The target is UPF0311 protein OXB_2691 from Bacillales, or possibly one domain of it: MAYFEAPRLTFLFDLELQVEKAHLPGTTPIGTRRIIRVEGGRFGGGDVSGKVIPGGDDWITVREDGTIIQDVRILLQTDDEELIMMSYRGIRTGPKEVLARLDRSEEVAVDEYYFRTNPVFETASEKYDWLNKRIFVSTGQRLATGVKYSVYQVD

The starting design is a helical minibinder: SERIEFDNIDDMQDAVFKVLRRREEEGVNLSHFADLLQSGSEEGLQAVLANMSPEDLAEVQRLYEERQ

The two are predicted to dock like this:
């Protein structure tokens, strides 16, 4: 039994990134690295919407057990032209049998594996200042040439 | 499936990426190719190629040949 009820989540927006093919620095003492540049994207479906400004990156580590750790920084521009910096770490992993199906190029539903991120926002916008003062989480889905996320505020 | 022969893995990767981008823009779900494509390995690339439709594979080969 927990001390407190689970936090409620409020939908913030959907986010879709368009990415370039990976650059591959190779395996280092930290892990196998992949660097994926963000070409752009869009976010919306909630009270905050806009586009992703090209130029961010995902600095991925692939652990020996196949767990993928993301480290991403991107810049968002709202429809009313405010700038919001977004950074996040992500974890993508799943059961061995699910990962094996992905290795065989078999379809896997988004709820068969774990893909979660912890977005942090930073903005000088007075209108969107509340983003500086909340914790957020997301569920992600990797596409062949992009990534989709649904982002939620932890209330 | 038989392996696709090519001399330049970077050019083949570029061609594959371009074709898959177009299909995703059309709404096709290709999420199952993501990890294979991101790995950058020739084995991952061959797995993607082996599972592409004949139409998409023909376009990949056309784009690849344009770069040679």
């Amino acid at each position: 039994m927990a001390y407190f009820e689970a936090p409620r989540l409020t939908f913030l927006f959907d986010l879709e990134l368009q990415v370039e093919k990976a650059h591959l620095p190779g395996t280092t003492p930290i892990g196998t690295r992949r660097i994926i540049r963000v070409e752009g994207g869009r976010f919306g479906g909630g009270d905050v919407s806009g586009k992703v400004i090209p130029g961010g990156d995902d600095w991925i580590t692939v652990r020996e057990d196949g767990t993928i750790i993301q480290d991403v920084r991107i810049l968002l521009q709202t429809d009313d032209e405010e700038l919001i910096m977004m950074s996040y770490r992500g974890i993508r992993t799943g059961p061995k049998e699910v990962l094996a199906r992905l290795d065989r190029s078999e379809e896997v539903a988004v709820d068969e594996y774990y893909f979660r991120t912890n977005p942090v926002f930073e903005t000088a916008s007075e209108k969107y200042d509340w983003l500086n003062k909340r914790i957020f989480v997301s569920t992600g889905q990797r596409l062949a040439t992009g990534v989709k996320y649904s982002v939620y505020q932890v209330d | 499936s038989e392996r696709i022969e090519f001399d330049n893995i970077d050019d083949m990767q570029d061609a594959v990426f371009k074709v898959l981008r177009r299909r995703e823009e059309e709404g096709v779900n290709l999420s199952h190719f993501a990890d294979l494509l991101q790995s950058g390995s020739e084995e991952g690339l061959q797995a993607v190629l082996a599972n592409m439709s004949p139409e998409d594979l023909a376009e990949v080969q056309r784009l690849y040949e344009e770069r040679q």

The site on the target spans Gln18 to Leu24, Leu102 to Glu107 and Gln141 to Gly146, along with strand residues including Glu39 and Arg92. All structures and binding effects described here are computed, and none has been measured. Each step makes one substitution in the binder and is compared with the baseline, the best design so far.

What does F17R do to the first helix, where Phe17 rests against the target's Val19, Glu20, Lys21 and Thr145? It is predicted to weaken binding. The variant has no reliable pose, but a flexible, charged chain is probably a poor replacement for a flat ring.

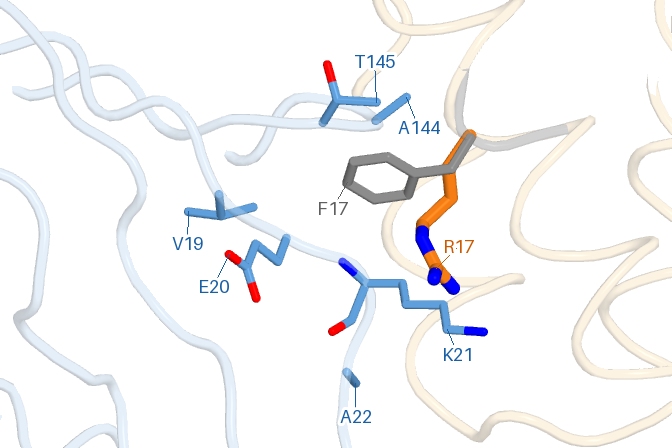
F17R near the target's Val19, Glu20, Lys21 and Thr145, with the old side chain gray, the new one orange and target residues blue. These views use one predicted model apiece and draw its polar contacts as dashes; the discussion ignores those that don't recur across predictions.

How does D10K fare, given that Asp10 shares a backbone hydrogen bond with the target's Lys21? This variant is expected to be a weaker binder. Its placement is uncertain, though repulsion between the two lysines is a plausible cause.

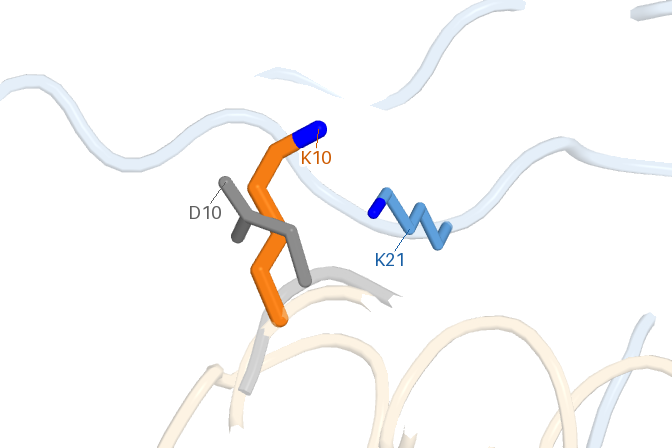
D10K beside the target's Lys21.

In the second helix, Leu36 lies against the target's Asp103 and Ser105, so what comes of L36P? It is predicted to strengthen binding greatly and becomes the baseline. Proline keeps both contacts, while the binder's Ala34 and Asp35 gain the target's Leu143 and Leu102, respectively. The compact, rigid ring may reseat this stretch of helix.

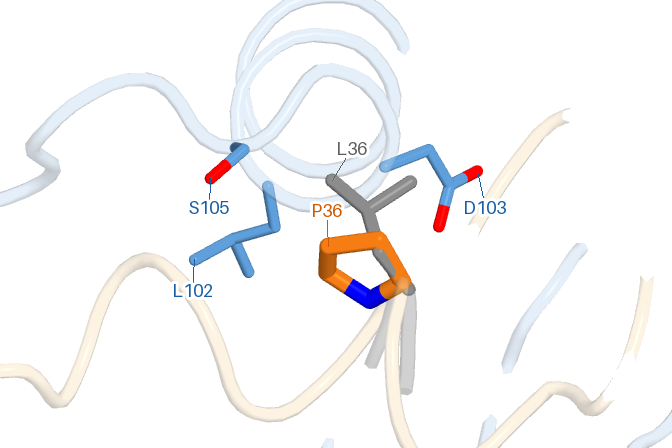
L36P with the target's Leu102, Asp103 and Ser105.

Glu24 touches the target's Leu143 and Ala144 and hydrogen-bonds to Ala144 and Thr145. What happens with E24H? Predicted binding is about unchanged, and the baseline stays. Histidine trades those contacts for a hydrogen bond to the target's Glu16, which may compensate.

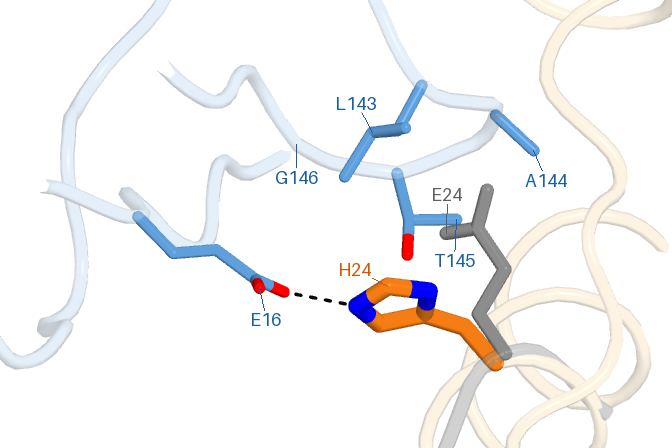
E24H with the target's Glu16 and Leu143 to Gly146.

What about L20F, where Leu20 sits on the target's Ala144? The substitution is predicted to be helpful and is carried forward. Phenylalanine meets the same alanine, probably covering more nonpolar surface, and the binder's Asp10 gains a salt bridge to the target's Lys21.

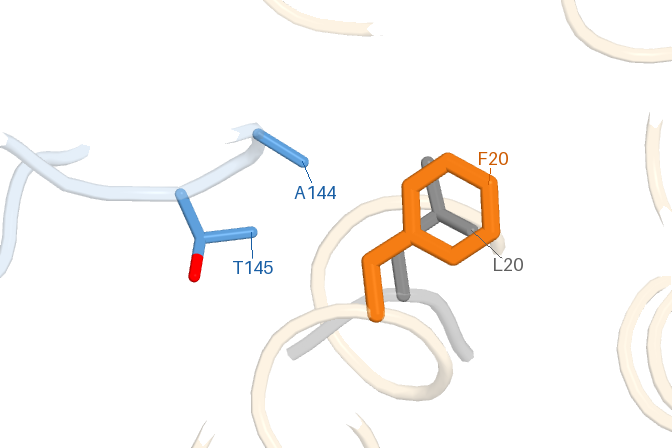
L20F next to the target's Ala144 and Thr145.

Arg21 forms a salt bridge with the target's Glu39, hydrogen-bonds to Val19 and Thr145, and touches Gln18. What is the effect of R21L? The result is expected to be a much weaker binder. Leucine only leans on Thr145, and the loss of charge and hydrogen-bond donors likely explains the drop.

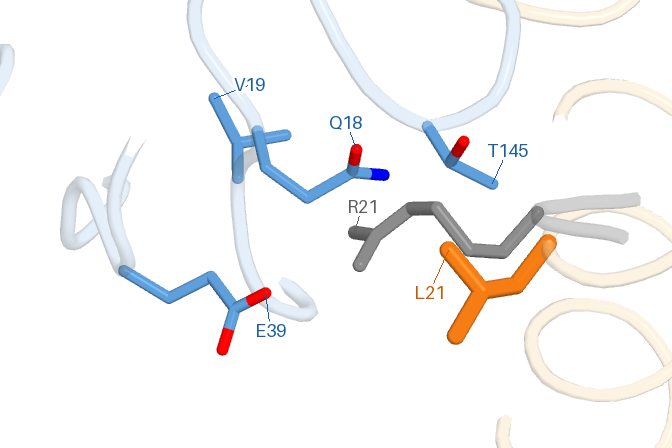
R21L among the target's Gln18, Val19, Glu39 and Thr145.

How does F17Y compare, with Phe17 now contacting the target's Glu20, Lys21 and Thr145? It is predicted to be harmless but no improvement, so phenylalanine stays. Tyrosine keeps these contacts and hydrogen-bonds to the backbone of the target's Val19 and Glu20. The shared aromatic ring seems to matter more than the hydroxyl.

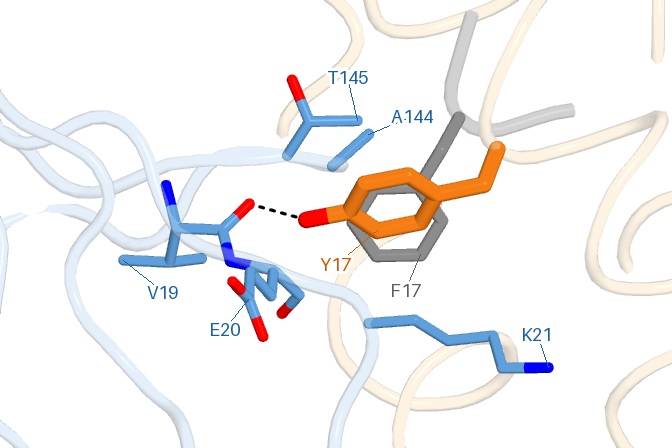
F17Y with the target's Val19, Glu20, Lys21 and Thr145.

What does R21N make of Arg21's links to the target's Gln18, Val19, Glu39 and Thr145? It is predicted to weaken binding sharply. Asparagine still hydrogen-bonds to Thr145 but loses the other partners. Taken with the leucine result, this suggests that the position needs length and positive charge, beyond mere polarity.

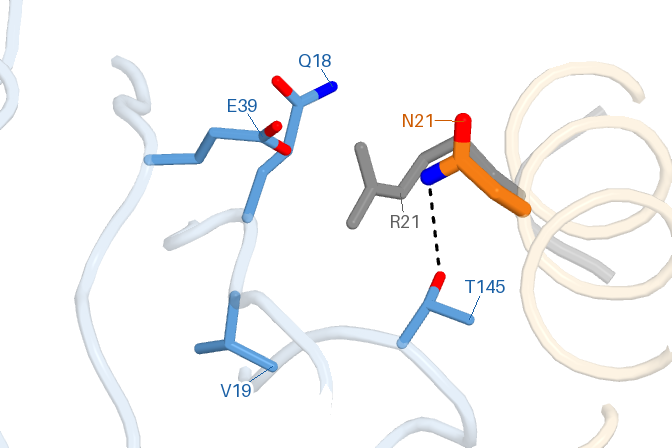
R21N among the target's Gln18, Val19, Glu39 and Thr145.

And P36K, replacing the proline that rests on the target's Asp103 and Ser105? This step is predicted to be harmful. Lysine hydrogen-bonds to Ser105 and the Asp103 backbone, but the binder's Asp10 and Ser31 lose their target contacts. Like leucine, it may lack the shape or rigidity that proline supplies.

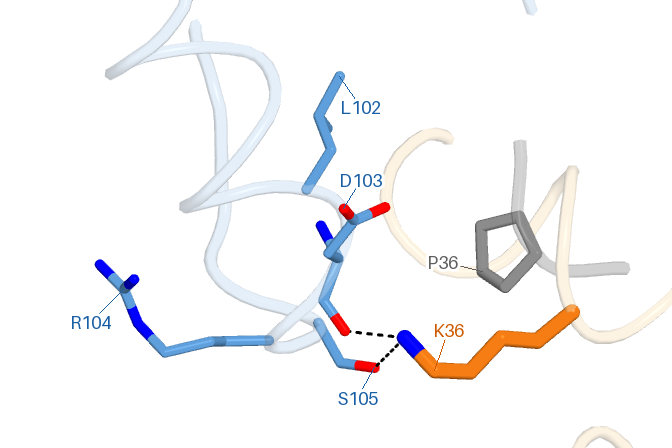
P36K beside the target's Leu102 to Ser105.

In the third helix, Ala47 only grazes the target's Asp103 and Ser105. What follows from A47I? The variant is expected to be a stronger binder and takes over as the baseline. Isoleucine reaches the target's Arg104, probably lying along its hydrocarbon stem, and the binder's His32 gains a backbone hydrogen bond with Ser105.

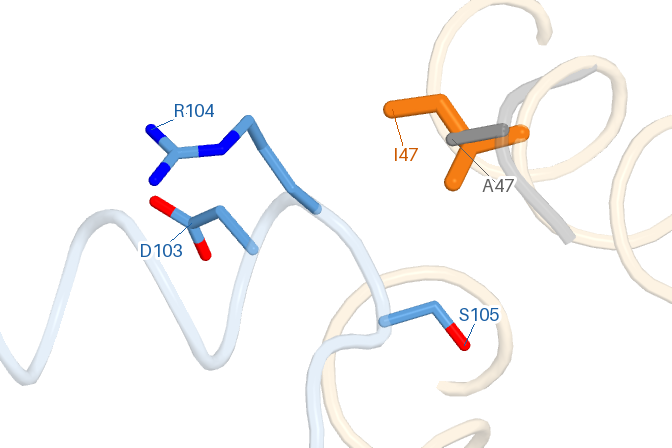
A47I with the target's Asp103, Arg104 and Ser105.

How does F17V turn out, when Phe17 spans the target's Val19, Glu20, Lys21 and Thr145? It is predicted to be very harmful. Valine scarcely reaches Thr145, and the binder's Asp14 loses its salt bridge to the target's Lys21. A small hydrophobic side chain apparently cannot stand in for the ring.

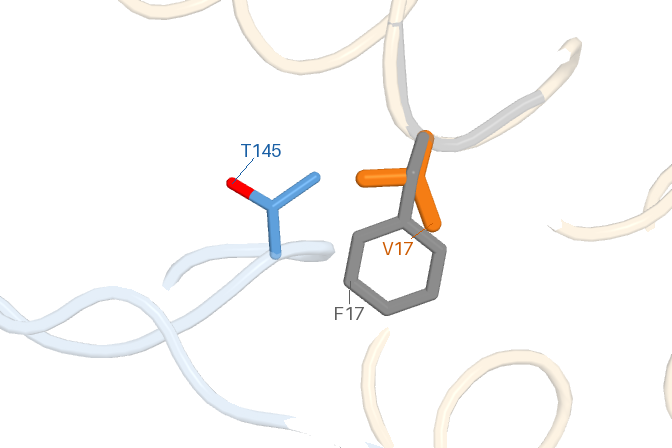
F17V near the target's Thr145.

Phe20 covers the target's Ala144, so what does F20D bring? Binding is predicted to weaken greatly, and no dependable pose emerges. A short, charged side chain likely suits this nonpolar contact far less than leucine or phenylalanine does.

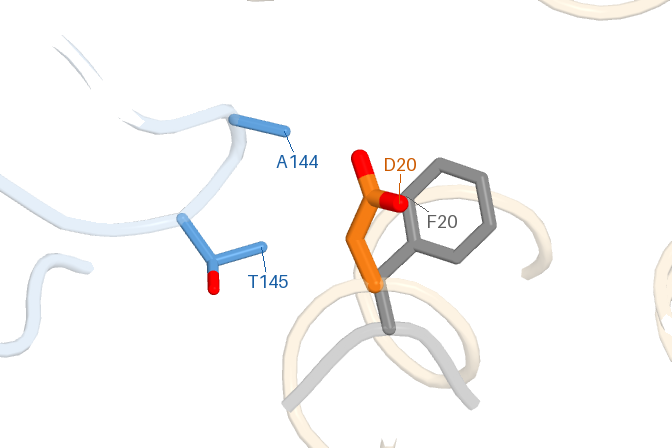
F20D by the target's Ala144 and Thr145.

What of F33M, where Phe33 just brushes the target's Ser105 and Ala144? It is expected to give a weaker binder. Methionine makes the same marginal contacts, and the binder's Gln38 loses a hydrogen bond to the target's Gly146 backbone. The local contacts offer no clear explanation.

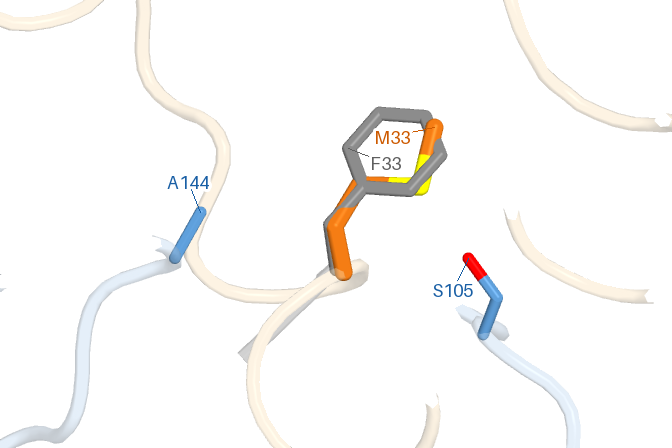
F33M with the target's Ser105 and Ala144.

Ser41, in a binder loop, hardly touches the target's Leu24. What is the result of S41E? It is predicted to be neutral and is not kept. Glutamate is just as peripheral, so its charge probably stays in solvent.

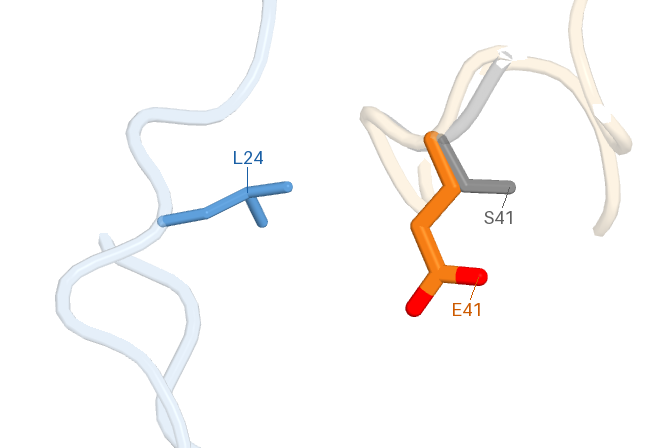
S41E near the target's Leu24.

How does A34V play out, with Ala34 set against the target's Arg142 and Leu143? It is predicted to weaken binding severely. Valine touches the same pair, but the binder's Asp10 and Asp14 lose contacts with the target's Lys21. Extra bulk in a tight spot may shift the whole binder.

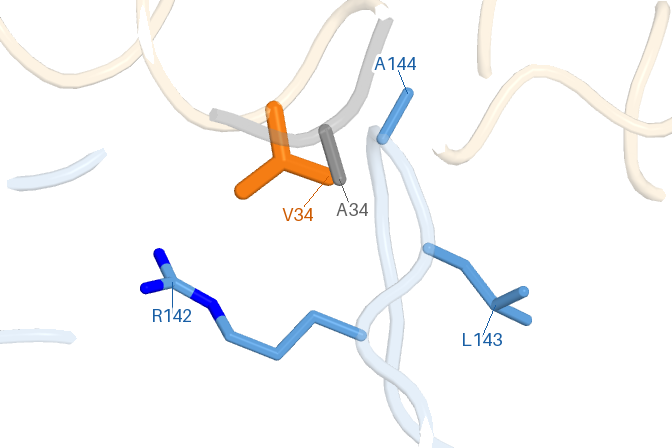
A34V against the target's Arg142, Leu143 and Ala144.

Asp35 forms salt bridges with the target's Arg92 and Arg142, touches Leu102 and lies near the like-charged Asp103. What does D35I do? It is expected to make a far weaker binder. Isoleucine contacts Leu102 and Asp103, but removing the repulsion apparently cannot repay the lost salt bridges.

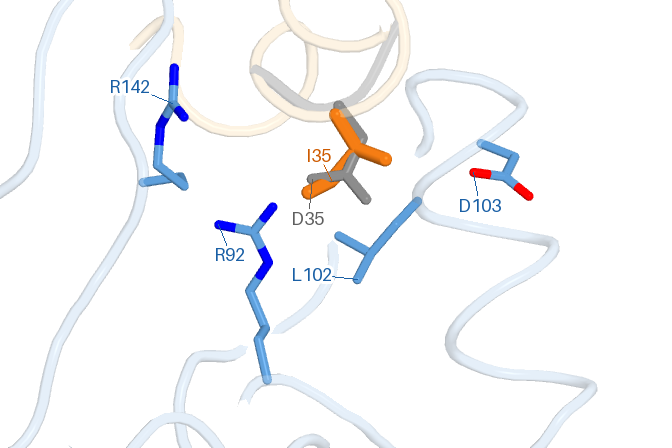
D35I among the target's Arg92, Leu102, Asp103 and Arg142.

The best design overall carries L20F/L36P/A47I and is predicted to bind much more strongly than the start, with a confidently modelled interface: SERIEFDNIDDMQDAVFKVFRRREEEGVNLSHFADPLQSGSEEGLQIVLANMSPEDLAEVQRLYEERQ

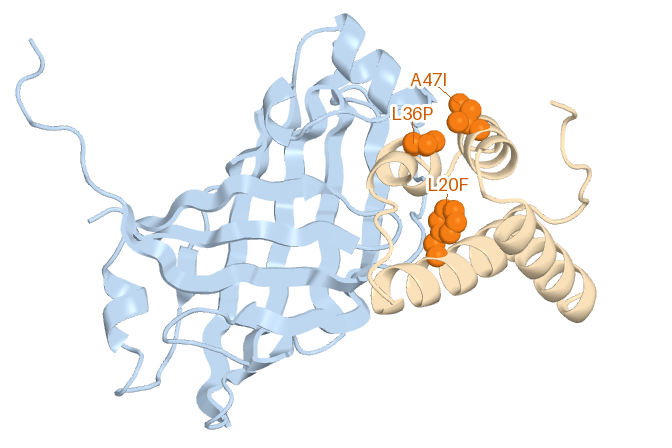
The final complex, with the target pale blue, the binder pale orange and the side chains that differ from the start as orange spheres.

For this target, the predictions favor a binder that matches its charges: Arg21 facing the target's Glu39, Asp35 facing its Arg92 and Arg142, and Asp10 facing its Lys21. They also favor an aromatic ring at binder position 17, phenylalanine at 20 over the target's Ala144, and isoleucine at 47 against its Arg104. In the second helix, they prefer phenylalanine at 33, a small alanine at 34 and proline at 36. The binder's Asp14 and Gln38 make polar contacts too, but neither is varied here, while positions 24 and 41 each tolerate the one alternative tried.

The changes predicted to hurt, and so worth avoiding, are removing the charge at 21 or 35, reversing it at 10, losing the ring at 17 or 33, putting an acid at 20, adding bulk at 34, and placing a long, flexible side chain at 36.